# Reading a minibinder's interface with a DUF7508 protein

Our target is a bacterial DUF7508 domain-containing protein, with this sequence: MIDGRGWSDAADAAALPGHMGVYELADAAGRVLYIGCAGGRSRFGLRGEVCDALGRIDGASRFRVEVTTAYLTRHRELLMRHQAAHGGLPAANGPVPGLGRLSPG

Our starting design is a 68-residue minibinder: SEEEREEYFQNLVVNLEQIRDNPPESEAERREQRAAARFLYSTARRLFPRHPGFRRFRRLYERIRRAL

Backbone model:
């Protein structure tokens, strides 16, 4: 379970394996700034996605991951959980159309 | 670069093996795995058809496809 785990420092992201999964980025205070995923379309899996997002999102200095092939389902669950707990999505995610609805596929 | 291309093929293998090693626990996960496996194979076939590991990759994909 990703939401109960400690944070890794951004400097460690390059050592991530290229597995599929989900991830969260946070600032130095542990505030979640972004929730993302890495699927089969991600050239370098979690490593590529986390490294790219850390470089893109101001203030992101920590990350944590969950290795899973159910990355679409887990990604939606993490977004829904964050919204329920904080009244909104992480700042870098912005509004996500259709959050909370079941995917038709 | 050639080095980056080789790293990419190896990551396709890593992801296909991840699917092999993690049987789906729900119909939604099975669908996600099926789509991911299809994409991984399509990518390997398009970009790496002559890679020495491609034949083994294809055999693994076919095994996964039949099981899902």
């Amino acid at each position: 379970m990703i939401d109960g785990r400690g944070w890794s420092d951004a400097a460690d992201a390059a050592a991530l394996p290229g597995h599929m999964g989900v991830y969260e980025l946070a600032d130095a205070a542990g505030r979640v700034l972004y929730i993302g995923c890495a699927g089969g379309r991600s050239r370098f899996g979690l490593r590529g996605e986390v490294c790219d997002a850390l470089g893109r999102i101001d203030g992101a200095s920590r990350f944590r991951v969950e290795v899973t092939t159910a990355y679409l389902t887990r990604h939606r669950e993490l977004l829904m959980r964050h919204q329920a707990a904080h009244g909104g999505l992480p700042a870098a995610n912005g509004p996500v159309p259709g959050l909370g609805r079941l995917s038709p596929g | 670069s050639e080095e980056e291309r080789e790293e990419y093929f190896q990551n396709l293998v890593v992801n296909l093996e991840q699917i092999r090693d993690n049987p789906p626990e729900s119909e939604a996960e099975r669908r996600e795995q099926r789509a991911a496996a299809r994409f991984l194979y399509s990518t390997a076939r398009r970009l790496f058809p002559r890679h020495p590991g491609f034949r083994r990759f294809r055999r693994l994909y076919e095994r996964i496809r039949r099981a899902l």

The site is mostly loops. Binder helix 1 runs along target G18, H19 and M20 and reaches R43, F44 and R47. Binder helix 2 meets the target stretch from T69 to T73, along with G40 and R41. The structures and effects we discuss are computed, not measured, and real binding may differ.

Each trial makes one replacement in the binder and is compared with the baseline, the best design so far.

## The edges near target T73 and F44

We begin with A28S on helix 2, where the alanine only grazes target T73. The predicted verdict is reduced binding, so the baseline stays. Serine makes the same faint contact, which leaves the drop unexplained by the interface. One possibility is that serine supports a helix less well than alanine.

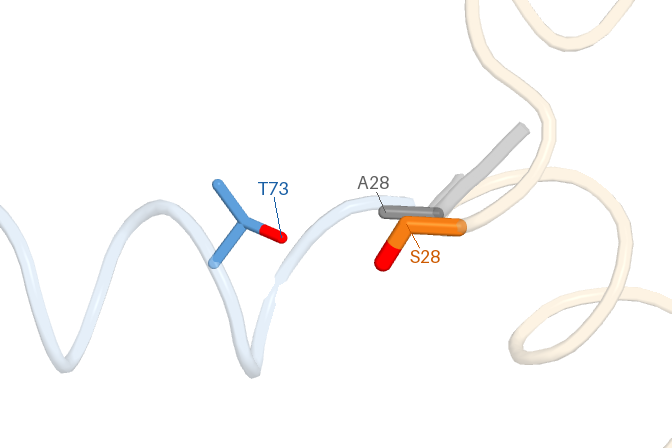
A28S beside target T73, with the old side chain in gray, the new one in orange and target residues in blue. Only one of the repeated predictions is pictured each time, with dashes for its possible hydrogen bonds; the text counts only contacts that most of the models share.

Over on helix 1, we try E7R. The glutamate lies against target F44 and forms a salt bridge with target R47. With this variant, binding is expected to increase, and R7 enters the baseline. Yet the salt bridge is gone, and the arginine only brushes F44. The contacts do not account for the gain, but they suggest that this salt bridge is dispensable.

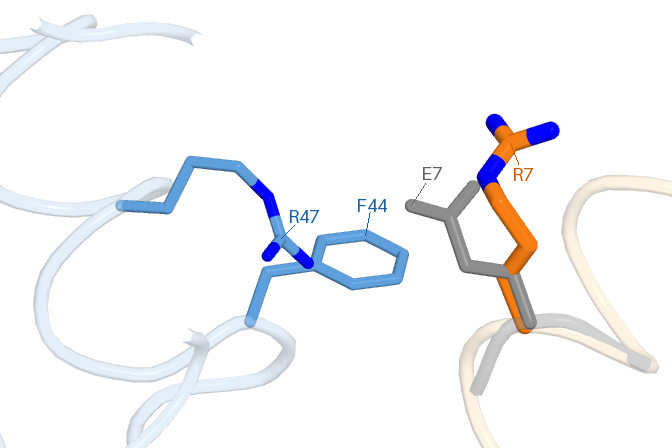
E7R with target F44 and R47.

One turn along comes N11S. The asparagine hydrogen-bonds to the backbone of target G18 and rests against G18 and F44. Checked in silico, this looks like a large downgrade, and we keep N11. Serine touches F44 and bonds to its backbone, but loses G18. The longer amide probably matters because it spans two target loops, while serine reaches just one.

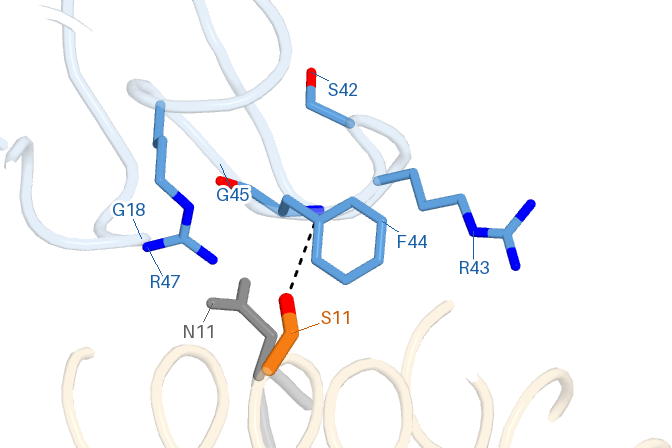
N11S among target G18, S42, R43, F44, G45 and R47.

Now take Y8W, where the tyrosine sits against target R43 and F44. Predicted affinity improves over the baseline, so W8 is carried forward alongside R7. Tryptophan keeps the same two partners. Its broader ring plausibly offers more surface to both the phenylalanine and the arginine, whose flat, charged end pairs well with aromatic rings.

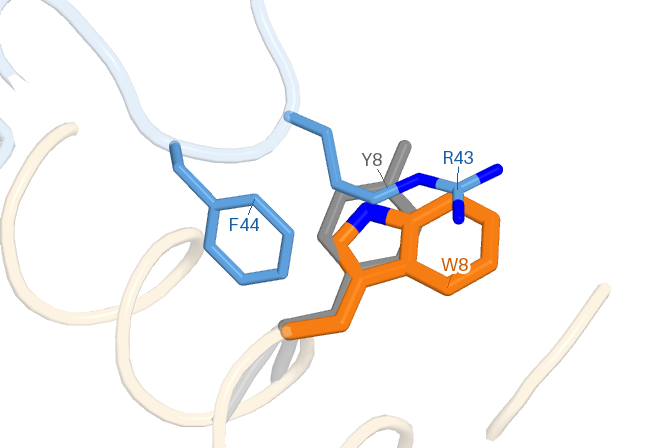
Y8W next to target R43 and F44.

## Around target M20 and T69

Further along helix 1 we have I19M, at an isoleucine that leans on target M20. Taken on its own, this replacement is predicted to disfavor binding strongly, and it is set aside. The variant has no reliable placement on the target, so we cannot read new contacts. Methionine is also hydrophobic, but it is flexible and unbranched, which suggests that shape matters here.

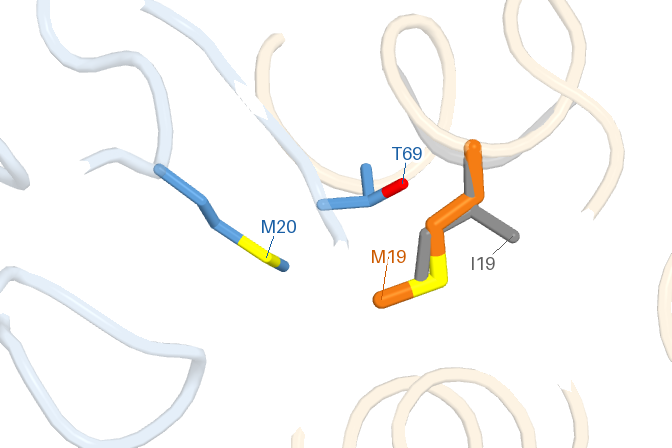
I19M with target M20 and T69.

On helix 2, consider E29N. The glutamate hydrogen-bonds to target T69 and touches target A70. The computed verdict is sharply reduced binding, and E29 stays. Asparagine still touches A70 but loses the bond to T69, and binder E32 loses its bond to the backbone of target Y71. The side chain is both shorter and neutral, so either difference could be responsible.

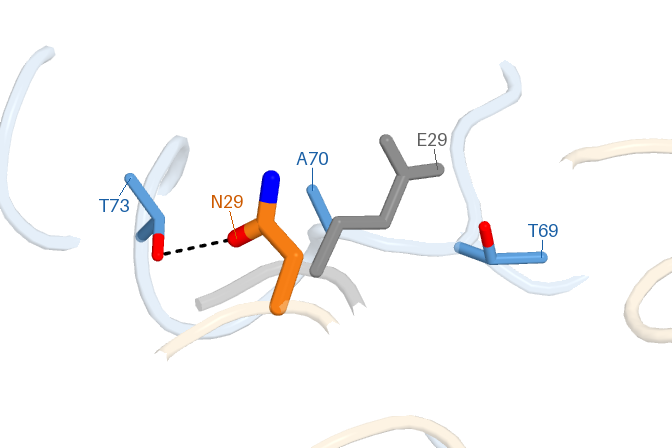
E29N near target T69, A70 and T73.

Back on helix 1, we try Q18M. The glutamine fits against target H19, M20 and T69 and hydrogen-bonds to the M20 backbone. Binding is expected to fall far below the baseline, so we retain Q18.

Methionine actually touches more of the target, adding V67 and T68, but it cannot make glutamine's hydrogen bond. Binder N15 picks up a bond to the M20 backbone, while binder N11, E29 and E32 lose bonds to target R43, T69 and Y71, respectively. The amide may help position the whole binder in a way that extra nonpolar contact cannot.

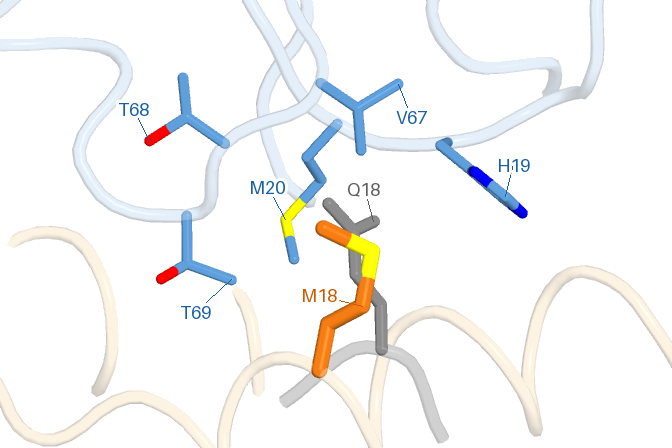
Q18M among target H19, M20, V67, T68 and T69.

With I19T we return to the isoleucine resting on target M20. In silico, this looks like a major downgrade, and the baseline is unchanged. No dependable bound arrangement emerges. Threonine is branched like isoleucine, but smaller and polar. Together with the methionine result, this suggests that the position needs both hydrophobic bulk and the right shape.

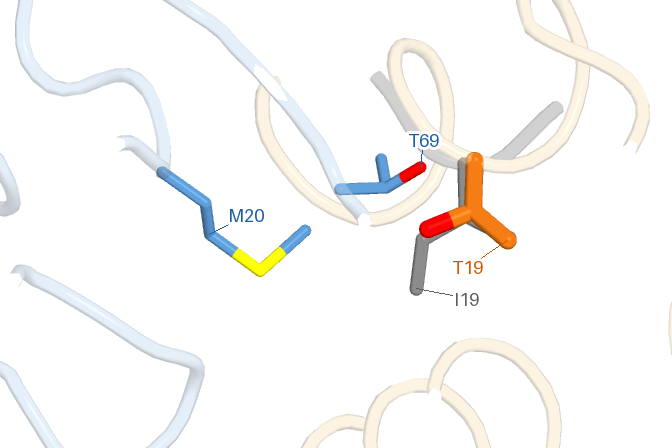
I19T with target M20 and T69.

Next is E29D, at the glutamate that bonds to target T69 and contacts A70. Predicted affinity is greatly diminished against the baseline, so glutamate remains. Aspartate only skims target A70 and T73, the bond to T69 disappears, and binder W8 loses contact with target F44. This time the charge is preserved, so the likely problem shared with asparagine is insufficient reach.

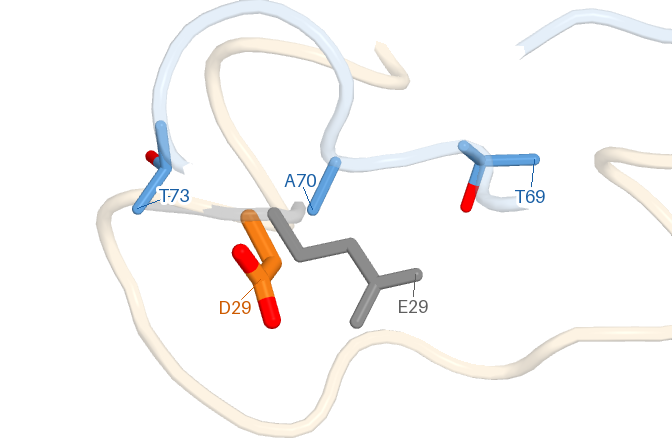
E29D near target T69, A70 and T73.

## Helix 1 along the target loops

Let us look at W8E, where the tryptophan lies on target R43 and F44. By itself, this replacement appears in the prediction to weigh heavily against binding, and W8 stays. We might imagine glutamate pairing with R43, but the variant finds no convincing position on the target. Across tyrosine, tryptophan and glutamate, aromatic surface seems more useful here than a complementary charge.

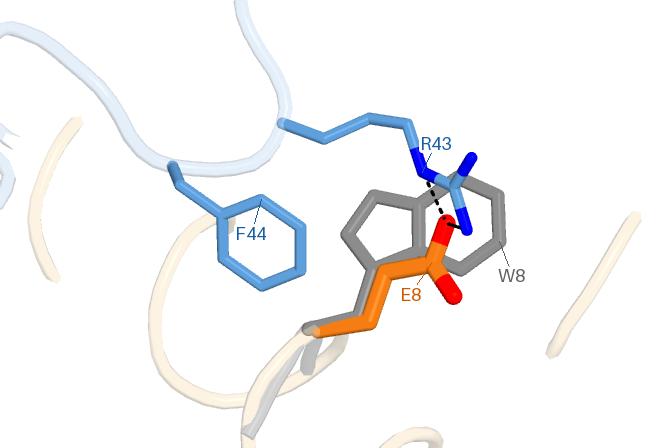
W8E next to target R43 and F44.

Then comes Q18N, at the glutamine that touches target H19, M20 and T69 and bonds to the M20 backbone. The predicted verdict is much weaker binding, and we keep glutamine. How this variant would sit on the target is unresolved. Asparagine offers the amide on a shorter arm, whereas methionine offers length without the amide, so the position probably needs both.

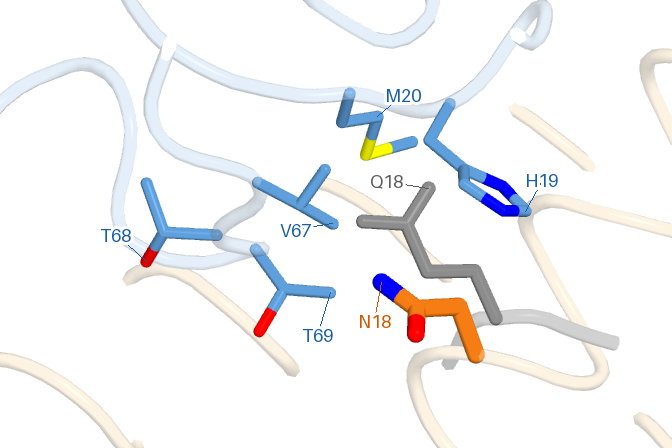
Q18N among target H19, M20, V67, T68 and T69.

Near the start of the helix we try E4L. In the baseline, this glutamate forms a salt bridge with target R43. Binding is expected to stay about level, so the replacement is not adopted. Leucine gives up the salt bridge and makes only glancing contact with target F44. This peripheral charge pair may contribute little, as is common where water competes for both partners.

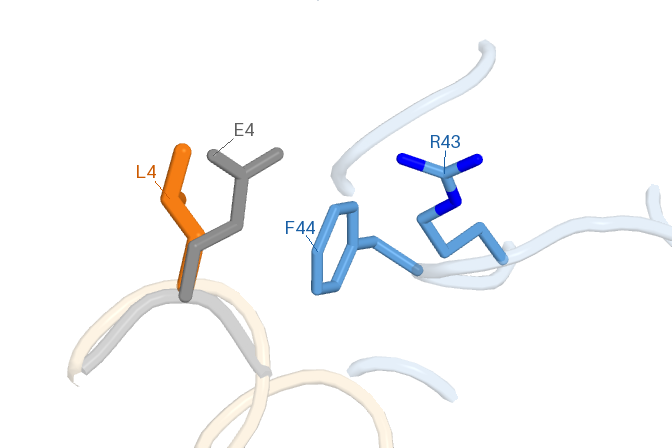
E4L with target R43 and F44.

## Helix 2 against target Y71 and its neighbors

Now consider A36D. The alanine lightly touches target M20, G40 and Y71. Checked computationally, the replacement looks like a steep downgrade, and A36 remains.

Aspartate presses on G40 and hydrogen-bonds to Y71, and the neighbors rearrange. Binder N22 gains contact with target T69. Binder E32 gains contact and a hydrogen bond with Y71, but loses its bond to that residue's backbone and its contact with target A70. Binder E29 also loses its bond to T69. A larger, charged group in this space seems to disturb more than it adds.

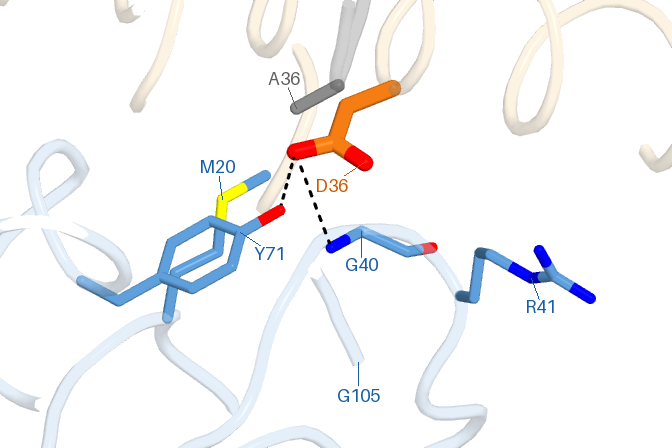
A36D among target M20, G40, R41, Y71 and G105.

At the same alanine, with its light contacts to target M20, G40 and Y71, we try A36G. Modelled affinity drops far below the baseline, so alanine stays again. Glycine makes no consistent target contact. Binder W8 loses target F44, and binder E29 and E32 lose their bonds to target T69 and the Y71 backbone. Alanine may be a well-sized spacer, small enough to fit while steadying the helix better than glycine.

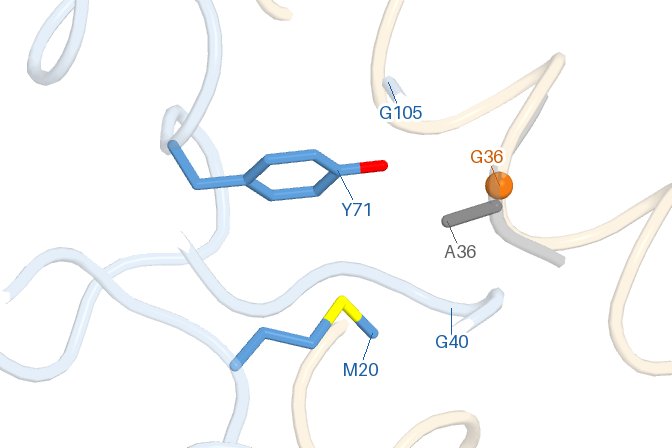
A36G among target M20, G40, Y71 and G105.

One turn back is E32D. This glutamate hydrogen-bonds to the backbone of target Y71, L72 and T73, bonds to the T73 side chain, and lies against A70 and L72. On its own, the replacement is predicted to disfavor binding, and E32 is retained.

Aspartate preserves most of these contacts but misses the Y71 backbone. Binder A36 settles against target M20 and Y71, while binder V14 loses target H19. Backbone NH groups at the start of a helix, as here in the target, welcome a negative charge, and the shorter acid probably serves them less completely.

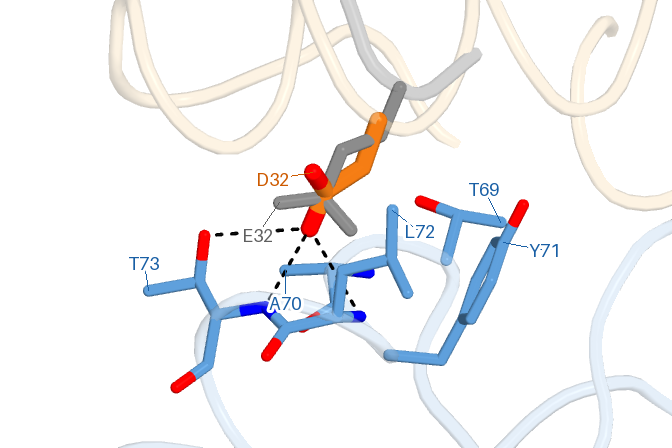
E32D beside target T69, A70, Y71, L72 and T73.

We also try E32F, at the same glutamate bonded to target Y71, L72 and T73. The computed verdict is greatly reduced binding, and the baseline holds. No trustworthy bound structure results. Phenylalanine is bulky and cannot accept those hydrogen bonds, which may explain why it fares worse than aspartate.

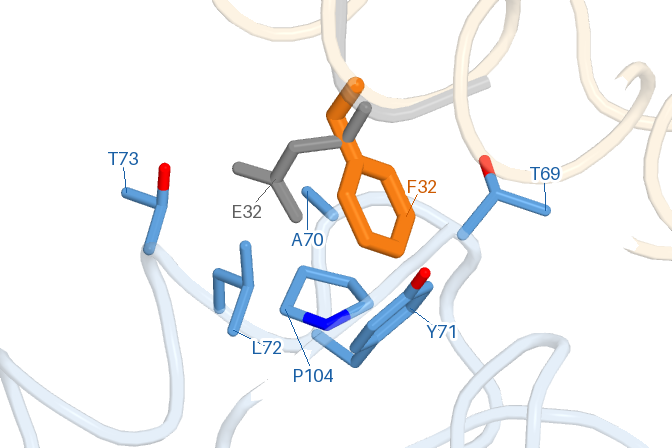
E32F laid onto the baseline's pose, with target T69, A70, Y71, L72, T73 and P104.

## The whole interface

The best design overall carries E7R+Y8W. It is predicted to bind far better than the starting design, with a confidently modelled interface.

Its sequence is: SEEERERWFQNLVVNLEQIRDNPPESEAERREQRAAARFLYSTARRLFPRHPGFRRFRRLYERIRRAL

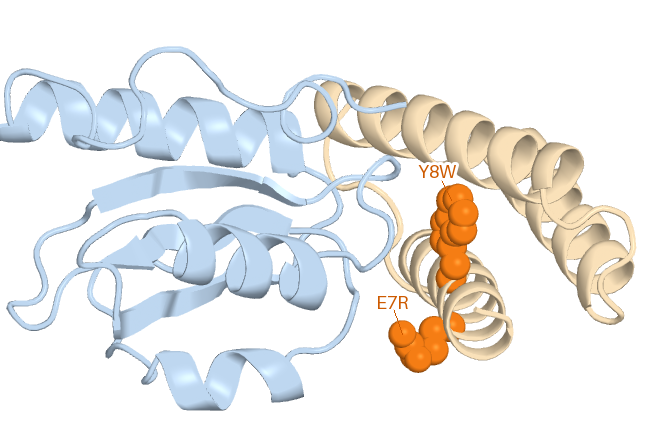
The final complex, with the target in pale blue, the binder in pale orange and the side chains that differ from the start as orange spheres.

So what does this target want? On binder helix 1, the predictions favor a broad aromatic at position 8 against target R43 and F44, and isoleucine at 19 against target M20. They favor amides that reach the target's loop backbone: asparagine at 11 for G18 and R43, and glutamine at 18 for M20. Arginine is preferred to glutamate at 7, for unclear reasons, while position 4 tolerates leucine.

On binder helix 2, they favor full-length glutamates at 29 and 32, reaching target T69 and the Y71 to T73 stretch, with alanine at 28 and 36. Binder V14, N15, Q33, F39 and L40 also contact the target, but their preferences are untested.

The predictions argue against shortening the hydrogen-bonding side chains at 11, 18, 29 and 32, making 18 or 32 nonpolar, or putting an acid at 8 or 36. Above all, they favor preserving the hydrogen bonds to the target's loop backbone and T69 over adding contacts that disturb them.